Antibody variants against the repressor AllR

How does an antibody cover a surface where greasy and charged side chains lie side by side? Burying leucine or phenylalanine is generally favorable, but taking water away from an aspartate or a serine costs energy unless a new partner replaces it. Our site on AllR, an HTH-type transcriptional repressor from Gammaproteobacteria, presents this mixture across helices and neighboring loops.

The target sequence is: MTEVRRRGRPGQQEPSAQKGAQALERGIAILQYLEKSGGSSSVSDISLNLDLPLSTTFRLLKVLEGADFVYQDAQLGWWHIGLGAFNIGSAYIHNRDVLSVGGPFMRRLDV

The starting antibody Fv, with its heavy and light variable domains, is: VH: EVTLKESGPALVKPTQTLTLTCTFSGFSPSEEPMSFGWIRQPPGKALEWLANIYYTDKKQYNPSLKNRLTISKDTSKNQVVLTMTNMDPVDTATYYCARIYDETYMVWGQGTMVTVSS VL: DIQMTQSPSSLSASVGDRVTITCLASEDIHNFLAWYQQKPGKAPKLLIYAAKKLDSGVPSRFSGSGSGTDYTLTISSLQPEDFATYYCQQSLDTPPTFGGGTKVEIK

Folding the sequences together gives this model.
């Protein structure tokens, strides 16, 4: 058996699709952590509790912010669940016909 | 009011292992998770980061001091301990512990001077 | 590693002068920056965190500004107790790194 796993750095050759899936998993974990934390948390606490580098956590939060899934408050700099995340979740409620009022439902969330 | 105090030997011989203890006190009881770091300053020189230990027990070390540093925390004794192996005269410095909050060193101990010489 | 370049390395000013110290990061640090004051023989003391926010008890003559890679500590009216060395520190990435310091001497 001469075929040793020679590869000095196998992780450096991972496909970019696998890196994209990891980023998505981490983004989802951030949203789940925020939900468990009462809807808001600091970047430092998110980073520590998810075992992610601070800079990685901040970059992922900026991506989520671009889609309105989170926002950062001006006073404490904490990150909060945003309206974008609520809008996506409300599609589940709409499909169960409990809040099936379409346009008016979306208008009520503009506050 | 949080206070931090470093303790350890003032003099260490080359090749010996340095053990420093940071004792923290003056807290309201118990509700704030606490993270700590060690920073050193050679005489007349800039600050150099050594290690952090977070309230989750995650640990980080200065990579240029690779494999020489160990940080641990004993919350039952209110202590953070830094061990640094294979001391050399260039490691002569004042050693500080500090409390980390929101990624900054919010509260610093008074420092302890460690001289490494034959 | 994110390098922090501080300037000037030293300066002299009179009581009442406006003093400006700059800190340049080797890459965007998104306001993850702290300023510390260190008096001779004493430990550093936090002045400013998150680039602009004063720590509790810090006099309002101290202020922080800047963004991206360029940050500034300003002392609006220098007092005799402000004789010290000042350090910036980036808090975005590991390892946390400090500037080389700026020594402020009062004429």
């Amino acid at each position: 058996m001469t075929e040793v796993r020679r590869r000095g750095r196998p992780g450096q050759q991972e496909p970019s699709a696998q890196k994209g899936a990891q980023a998505l998993e981490r983004g989802i974990a951030i949203l789940q952590y925020l939900e468990k934390s009462g809807g808001s948390s600091s970047v430092s606490d998110i980073s520590l509790n998810l075992d992610l580098p601070l800079s990685t956590t901040f970059r992922l939060l900026k991506v989520l912010e671009g889609a309105d899934f989170v926002y950062q408050d001006a006073q404490l700099g904490w990150w909060h669940i945003g309206l974008g995340a609520f809008n996506i979740g409300s599609a589940y409620i709409h499909n169960r016909d409990v809040l099936s009022v379409g346009g008016p439902f979306m208008r009520r969330l503009d506050v | 009011e949080v206070t931090l105090k470093e303790s350890g030997p003032a003099l260490v011989k080359p090749t010996q292992t340095l053990t420093l203890t940071c004792t923290f006190s003056g807290f309201s009881p118990s509700e704030e998770p606490m993270s700590f770091g060690w920073i050193r300053q050679p005489p007349g020189k800039a600050l150099e980061w050594l290690a952090n230990i977070y309230y989750t027990d995650k640990k980080q070390y200065n990579p240029s001091l690779k494999n020489r540093l160990t940080i641990s925390k004993d919350t039952s004794k209110n202590q953070v301990v830094l061990t640094m192996t294979n001391m050399d005269p260039v490691d002569t410095a004042t050693y500080y512990c500090a409390r980390i909050y929101d990624e900054t060193y919010m509260v610093w101990g008074q420092g302890t001077m460690v001289t490494v010489s034959s | 590693d994110i390098q922090m370049t501080q300037s000037p390395s030293s300066l002299s000013a009179s009581v009442g002068d406006r003093v400006t110290i700059t800190c340049l990061a080797s890459e965007d640090i998104h306001n993850f920056l702290a300023w510390y004051q260190q008096k001779p023989g004493k430990a550093p003391k936090l002045l400013i965190y998150a680039a602009k926010k004063l720590d509790s008890g810090v006099p309002s003559r101290f202020s922080g500004s800047g963004s991206g890679t360029d940050y500034t500590l300003t002392i609006s009216s220098l007092q005799p107790e402000d004789f010290a060395t000042y350090y910036c520190q980036q808090s975005l990435d590991t390892p946390p790194t400090f500037g080389g310091g700026t020594k402020v001497e009062i004429k």

Numbering is sequential along each chain. H: and L: mark the antibody's heavy and light chains, and residues without a prefix belong to AllR. All structures here are models, and the effects on binding are estimates that no experiment has checked. Each round edits the best design so far, called the reference, and is compared with it.

1. What happens when L:D93E lengthens an acidic side chain in CDR-L3 by one carbon? Predicted affinity increases. L:D93 only grazes S55, on a target helix, whereas L:E93 rests against it. Since the charge is unchanged, the extra reach is the likely benefit. This variant becomes the reference.

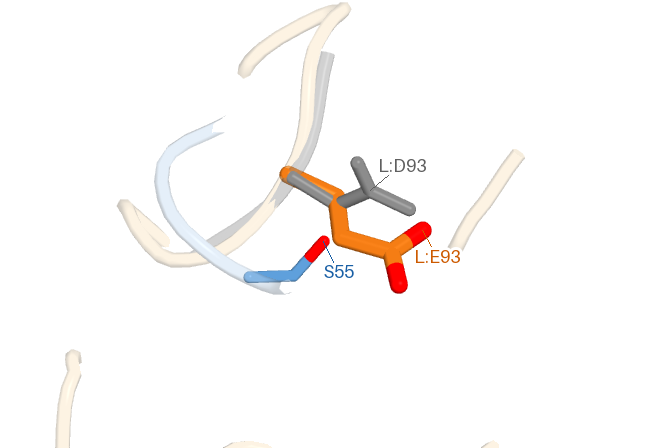
L:D93E is shown beside S55, with the old side chain in gray, the new one in orange and the target in blue. Here and below, any dashes link polar atoms that lie close in one sampled model; the discussion ignores those that don't recur across predictions.

2. How about H:Y54K/H:D102P, placing lysine in CDR-H2 and proline in CDR-H3? The pair ranks far lower, and the reference stands. Before the edits, H:Y54 lies against the helical residue L48, and H:D102 brushes S42 and S44. The variant has no reliable modeled placement, so its contacts cannot be read. Losing an aromatic face or constraining the loop could each hurt, but we cannot separate them.

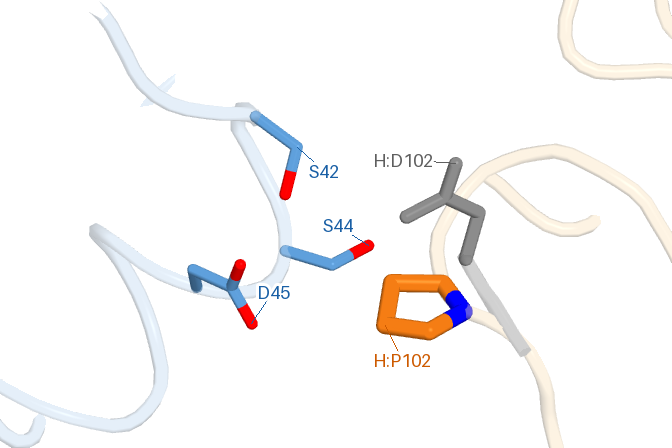
H:D102P is overlaid on the reference pose near S42, S44 and D45.

3. What if we try leucine at that CDR-H3 position and glutamine in CDR-H2, as H:T56Q/H:D102L? This comes out far behind in the prediction and is dropped. In the reference, the compact H:T56 helps cover L48, while H:D102 sits at the edge of the two serines. Again the variant cannot be positioned with confidence. Glutamine may fit poorly beside L48, or leucine may suit the polar serines badly.

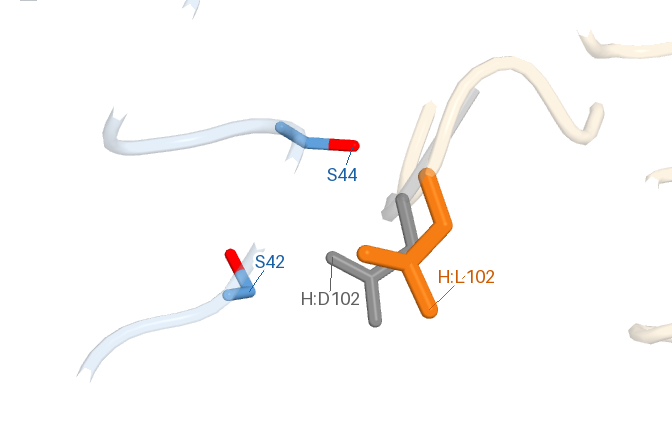
H:D102L is superimposed on the reference pose beside S42 and S44.

4. What does H:E103V do, exchanging a CDR-H3 acid for a small, branched hydrocarbon? It ranks higher and is carried forward. Both the glutamate and the valine lean on L54, so the partner stays the same while the chemistry changes. Valine plausibly covers this helical leucine without the cost of drawing a charge partly out of water.

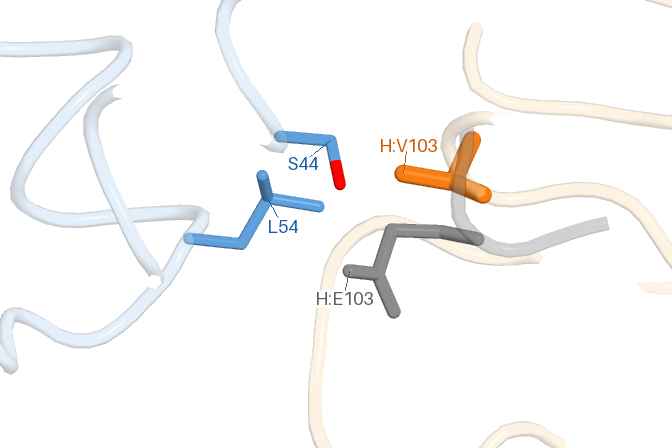
H:E103V appears with S44 and L54.

5. Where does H:Y101L/L:K52Q leave us, with one edit in CDR-H3 and another in CDR-L2? It comes out ahead in the prediction, and both edits enter the reference. Neither tyrosine nor leucine at H:101 keeps a steady contact with AllR. L:K52 has none either, while L:Q52 just reaches the loop residue Q75. So faint a contact hardly explains the gain, and neither edit can take the credit alone.

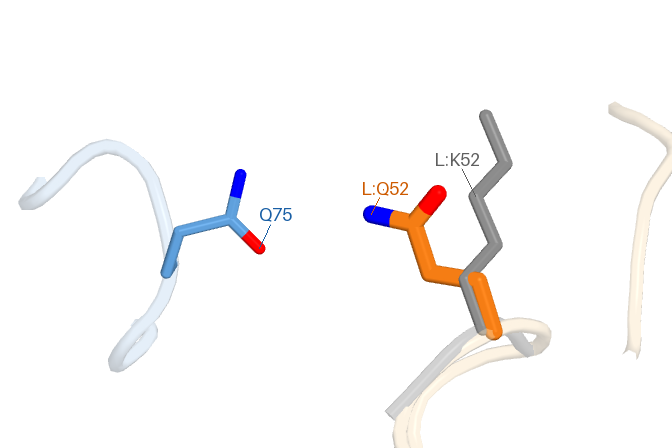
L:K52Q is drawn next to Q75.

6. Suppose L:K53M/L:E93N removes a positive charge from CDR-L2 and a negative one from CDR-L3; what follows? Predicted affinity decreases sharply, so neither edit is kept. L:K53 lies along Q75 and hydrogen-bonds to its backbone, whereas methionine has no side-chain donor and scarcely meets it. L:N93 forms a hydrogen bond to S55 in place of the glutamate's packing. That new bond does not rescue the pair, though either edit could contribute to the loss.

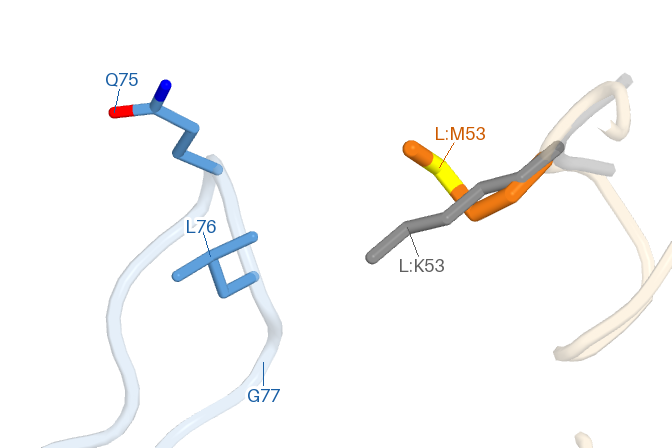
L:K53M is shown with Q75, L76 and G77.

7. How does the interface respond to two large aromatics, H:D102Y/L:S91W? The variant ranks far lower and is set aside. In the current reference, H:D102 hydrogen-bonds to S44, and the small L:S91 in CDR-L3 lightly touches L54. No dependable pose emerges after the edits. Crowding and loss of the hydrogen bond are both reasonable guesses.

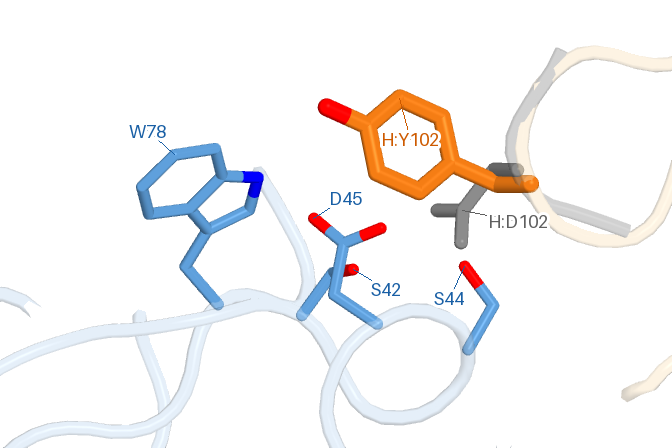
H:D102Y is laid onto the reference pose among S42, S44, D45 and W78.

8. What should we expect from H:Q60L, which swaps an amide for a hydrocarbon in CDR-H2? The prediction is essentially unchanged. Neither side chain makes a lasting contact with AllR, which probably explains the indifference: added hydrophobic surface offers little when it has no partner to cover. The reference keeps H:Q60.

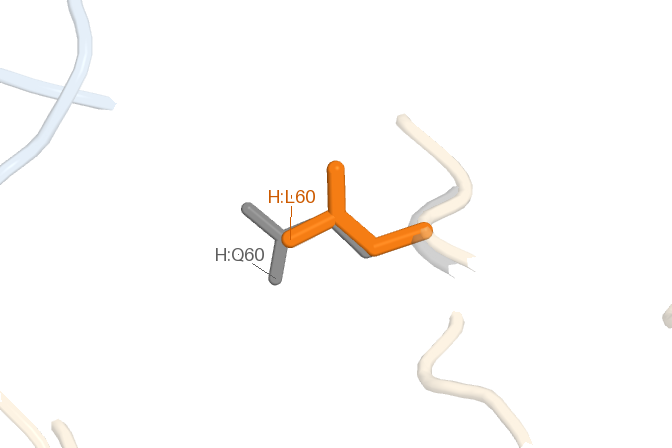
H:Q60L is shown with no target residue near enough to draw.

9. And H:P33K/H:L101Y, which puts lysine in CDR-H1 and returns tyrosine to CDR-H3? Predicted affinity increases, giving a new reference. H:P33 has no steady partner on the target, but H:K33 forms a salt bridge with the helical D45. H:101 again makes no consistent contact in either form. The new charge pair is the likeliest explanation, although the lysine is not tested alone.

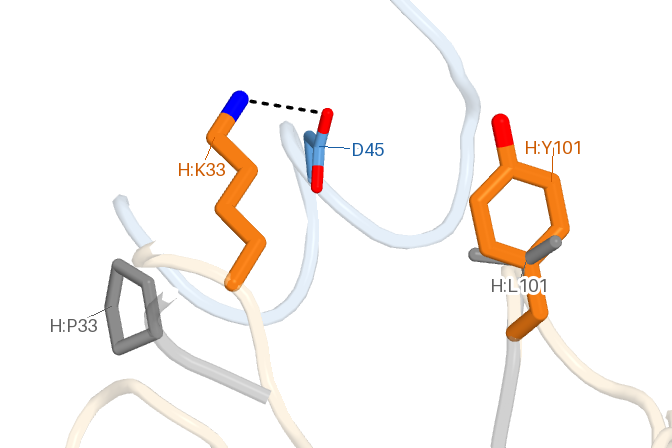
H:P33K/H:L101Y is drawn with D45.

10. What comes of H:Y54D/L:D55E, introducing an acid in CDR-H2 and lengthening one in CDR-L2? The design comes out behind in the prediction and is not retained. Aspartate still meets L48, though a carboxylate is presumably a poorer neighbor for leucine than a ring is. L:55 has no steady target contact before or after. Elsewhere, L:F32 and L:A50 lose their packing against L76, as does L:K53 against Q75, suggesting a wider shift in fit.

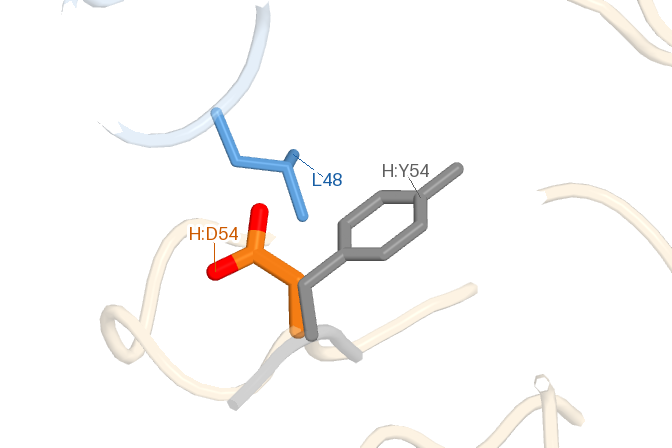
H:Y54D is shown beside L48.

11. How does the ranking respond to H:Y54L/L:K53Q, with a nonpolar residue in CDR-H2 and a neutral amide in CDR-L2? The variant ranks far lower, leaving the reference in place. Leucine preserves the contact with L48, but glutamine loses both the backbone hydrogen bond and the packing that lysine makes with Q75. L:N31, L:F32 and L:A50 also come away from L76. Together with round 6, this suggests that L:K53 helps secure that target loop, although both rounds include a second edit.

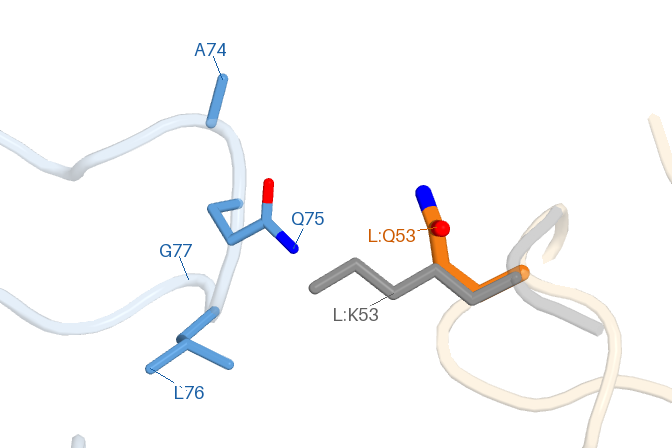
L:K53Q appears alongside A74, Q75, L76 and G77.

12. What does H:D102Y do by itself? Predicted affinity decreases steeply, and the aspartate stays. Tyrosine settles against S42, but the hydrogen bond to S44 is gone, along with the contacts of L:N31, L:F32 and L:A50 with L76. Here a single edit is enough for a large loss. A short hydrogen-bond acceptor seems to suit this spot, which also fits the paired proline and leucine variants.

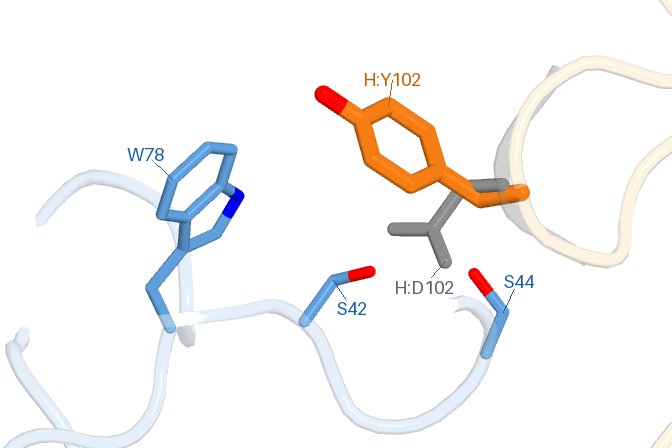
H:D102Y is drawn with S42, S44 and W78.

13. What happens if H:Y55T keeps a hydroxyl in CDR-H2 but mounts it on a shorter side chain? It comes out far behind in the prediction and is discarded. H:Y55 covers L48 while hydrogen-bonding to D45 and N49; threonine merely skims L48. The salt bridge from H:K33 to D45 also disappears, and L:N31 and L:F32 leave L76. Tyrosine's ring apparently serves both as a packing surface and as a spacer that delivers the hydroxyl to its partners.

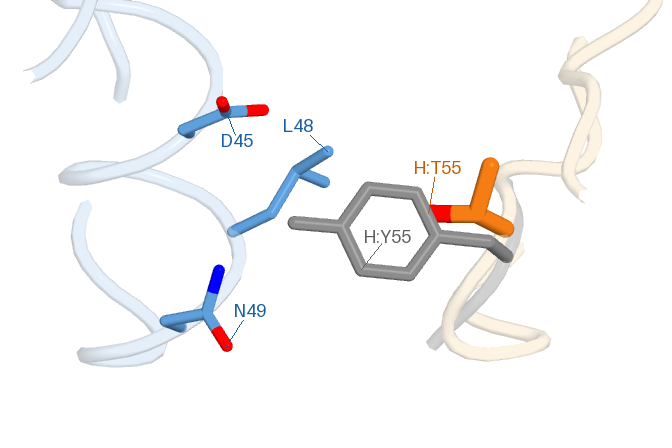
H:Y55T is shown with D45, L48 and N49.

14. How does L:N31I fare, making a polar CDR-L1 position hydrophobic? It ranks lower, so the reference keeps asparagine. L:N31 nestles against L76, whereas isoleucine holds no steady contact with the target. Isoleucine and leucine are chemically compatible, but branching close to the backbone may keep this one from reaching its neighbor.

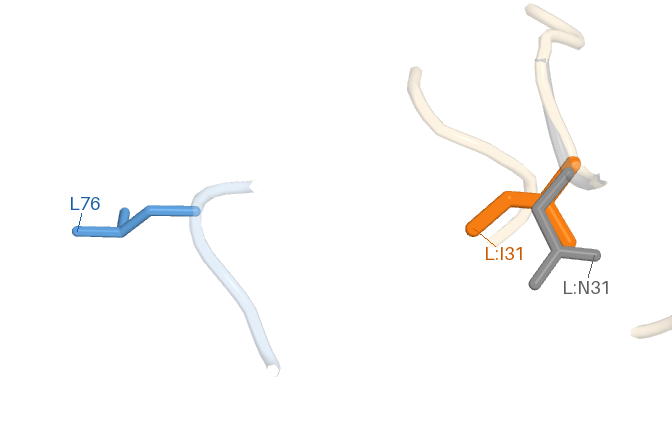
L:N31I is drawn near L76.

15. What is the effect of enlarging a CDR-L1 aromatic with L:F32W? Predicted affinity decreases greatly, and phenylalanine is retained. L:F32 fits among V43, L54, F58 and L76, while tryptophan keeps only V43 and F58. L:N31 and L:A50 also lose L76, and L:K53 no longer lies against Q75. The larger ring probably props the light chain away from that loop.

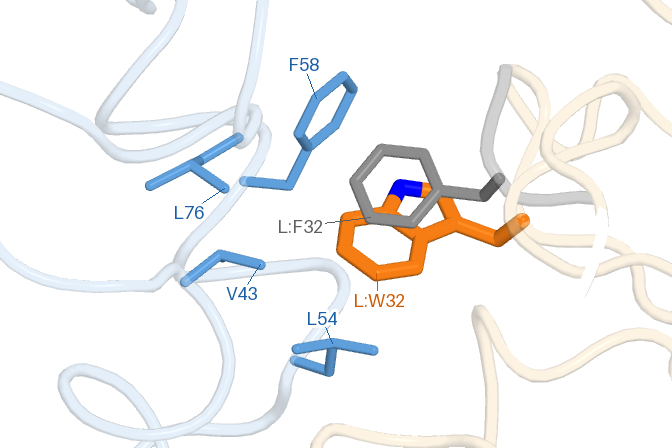
L:F32W appears among V43, L54, F58 and L76.

The best design overall is the reference from round 9, which ranks far higher than the start. It carries H:P33K/H:E103V/L:K52Q/L:D93E, with H:101 back at its original tyrosine.

Its sequence is: VH: EVTLKESGPALVKPTQTLTLTCTFSGFSPSEEKMSFGWIRQPPGKALEWLANIYYTDKKQYNPSLKNRLTISKDTSKNQVVLTMTNMDPVDTATYYCARIYDVTYMVWGQGTMVTVSS VL: DIQMTQSPSSLSASVGDRVTITCLASEDIHNFLAWYQQKPGKAPKLLIYAAQKLDSGVPSRFSGSGSGTDYTLTISSLQPEDFATYYCQQSLETPPTFGGGTKVEIK

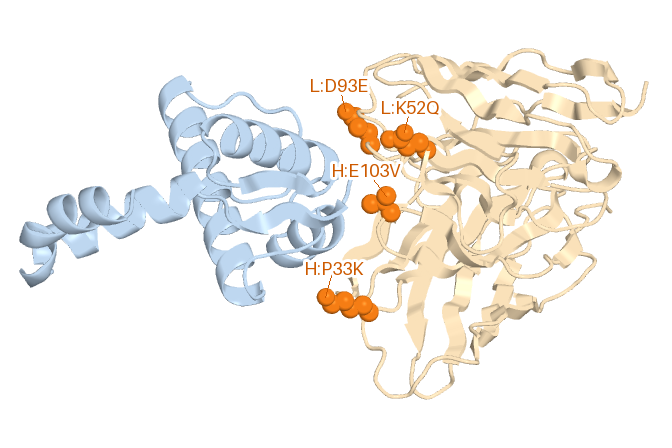
The whole final complex shows AllR in pale blue and the antibody in pale orange, with side chains that differ from the start as orange spheres.

So what does AllR want from a binder? On the heavy chain, the predictions favor covering L48 with H:Y54, H:Y55 and H:T56 while satisfying the polar groups around it. That means a long hydroxyl-bearing ring at H:55 for D45 and N49, lysines at H:33 and H:58 for D45 and D51, and a short acid at H:102 for S44. Next door, a small hydrophobic residue at H:103 suits L54.

On the light chain, they favor a phenylalanine-sized ring at L:32 in the hydrophobic cluster, flanked by L:H30 on F58 and by L:N31 and L:A50 on L76. In the final model, L:K53 donates a hydrogen bond to the backbone of Q75, with L:Q52 packed alongside. L:L92 and L:E93 cover S55, and the longer acid also reaches R59 in a salt bridge.

The predictions argue against extra bulk at L:32 or H:102, a shortened H:55 and isoleucine at L:31. With less certainty, because those edits come only in pairs, they also discourage replacing H:Y54 or L:K53. Several lower-ranked variants lose contact with L76 even when the edit lies elsewhere, so the favored side chains are those that suit their own partners while leaving that loop covered.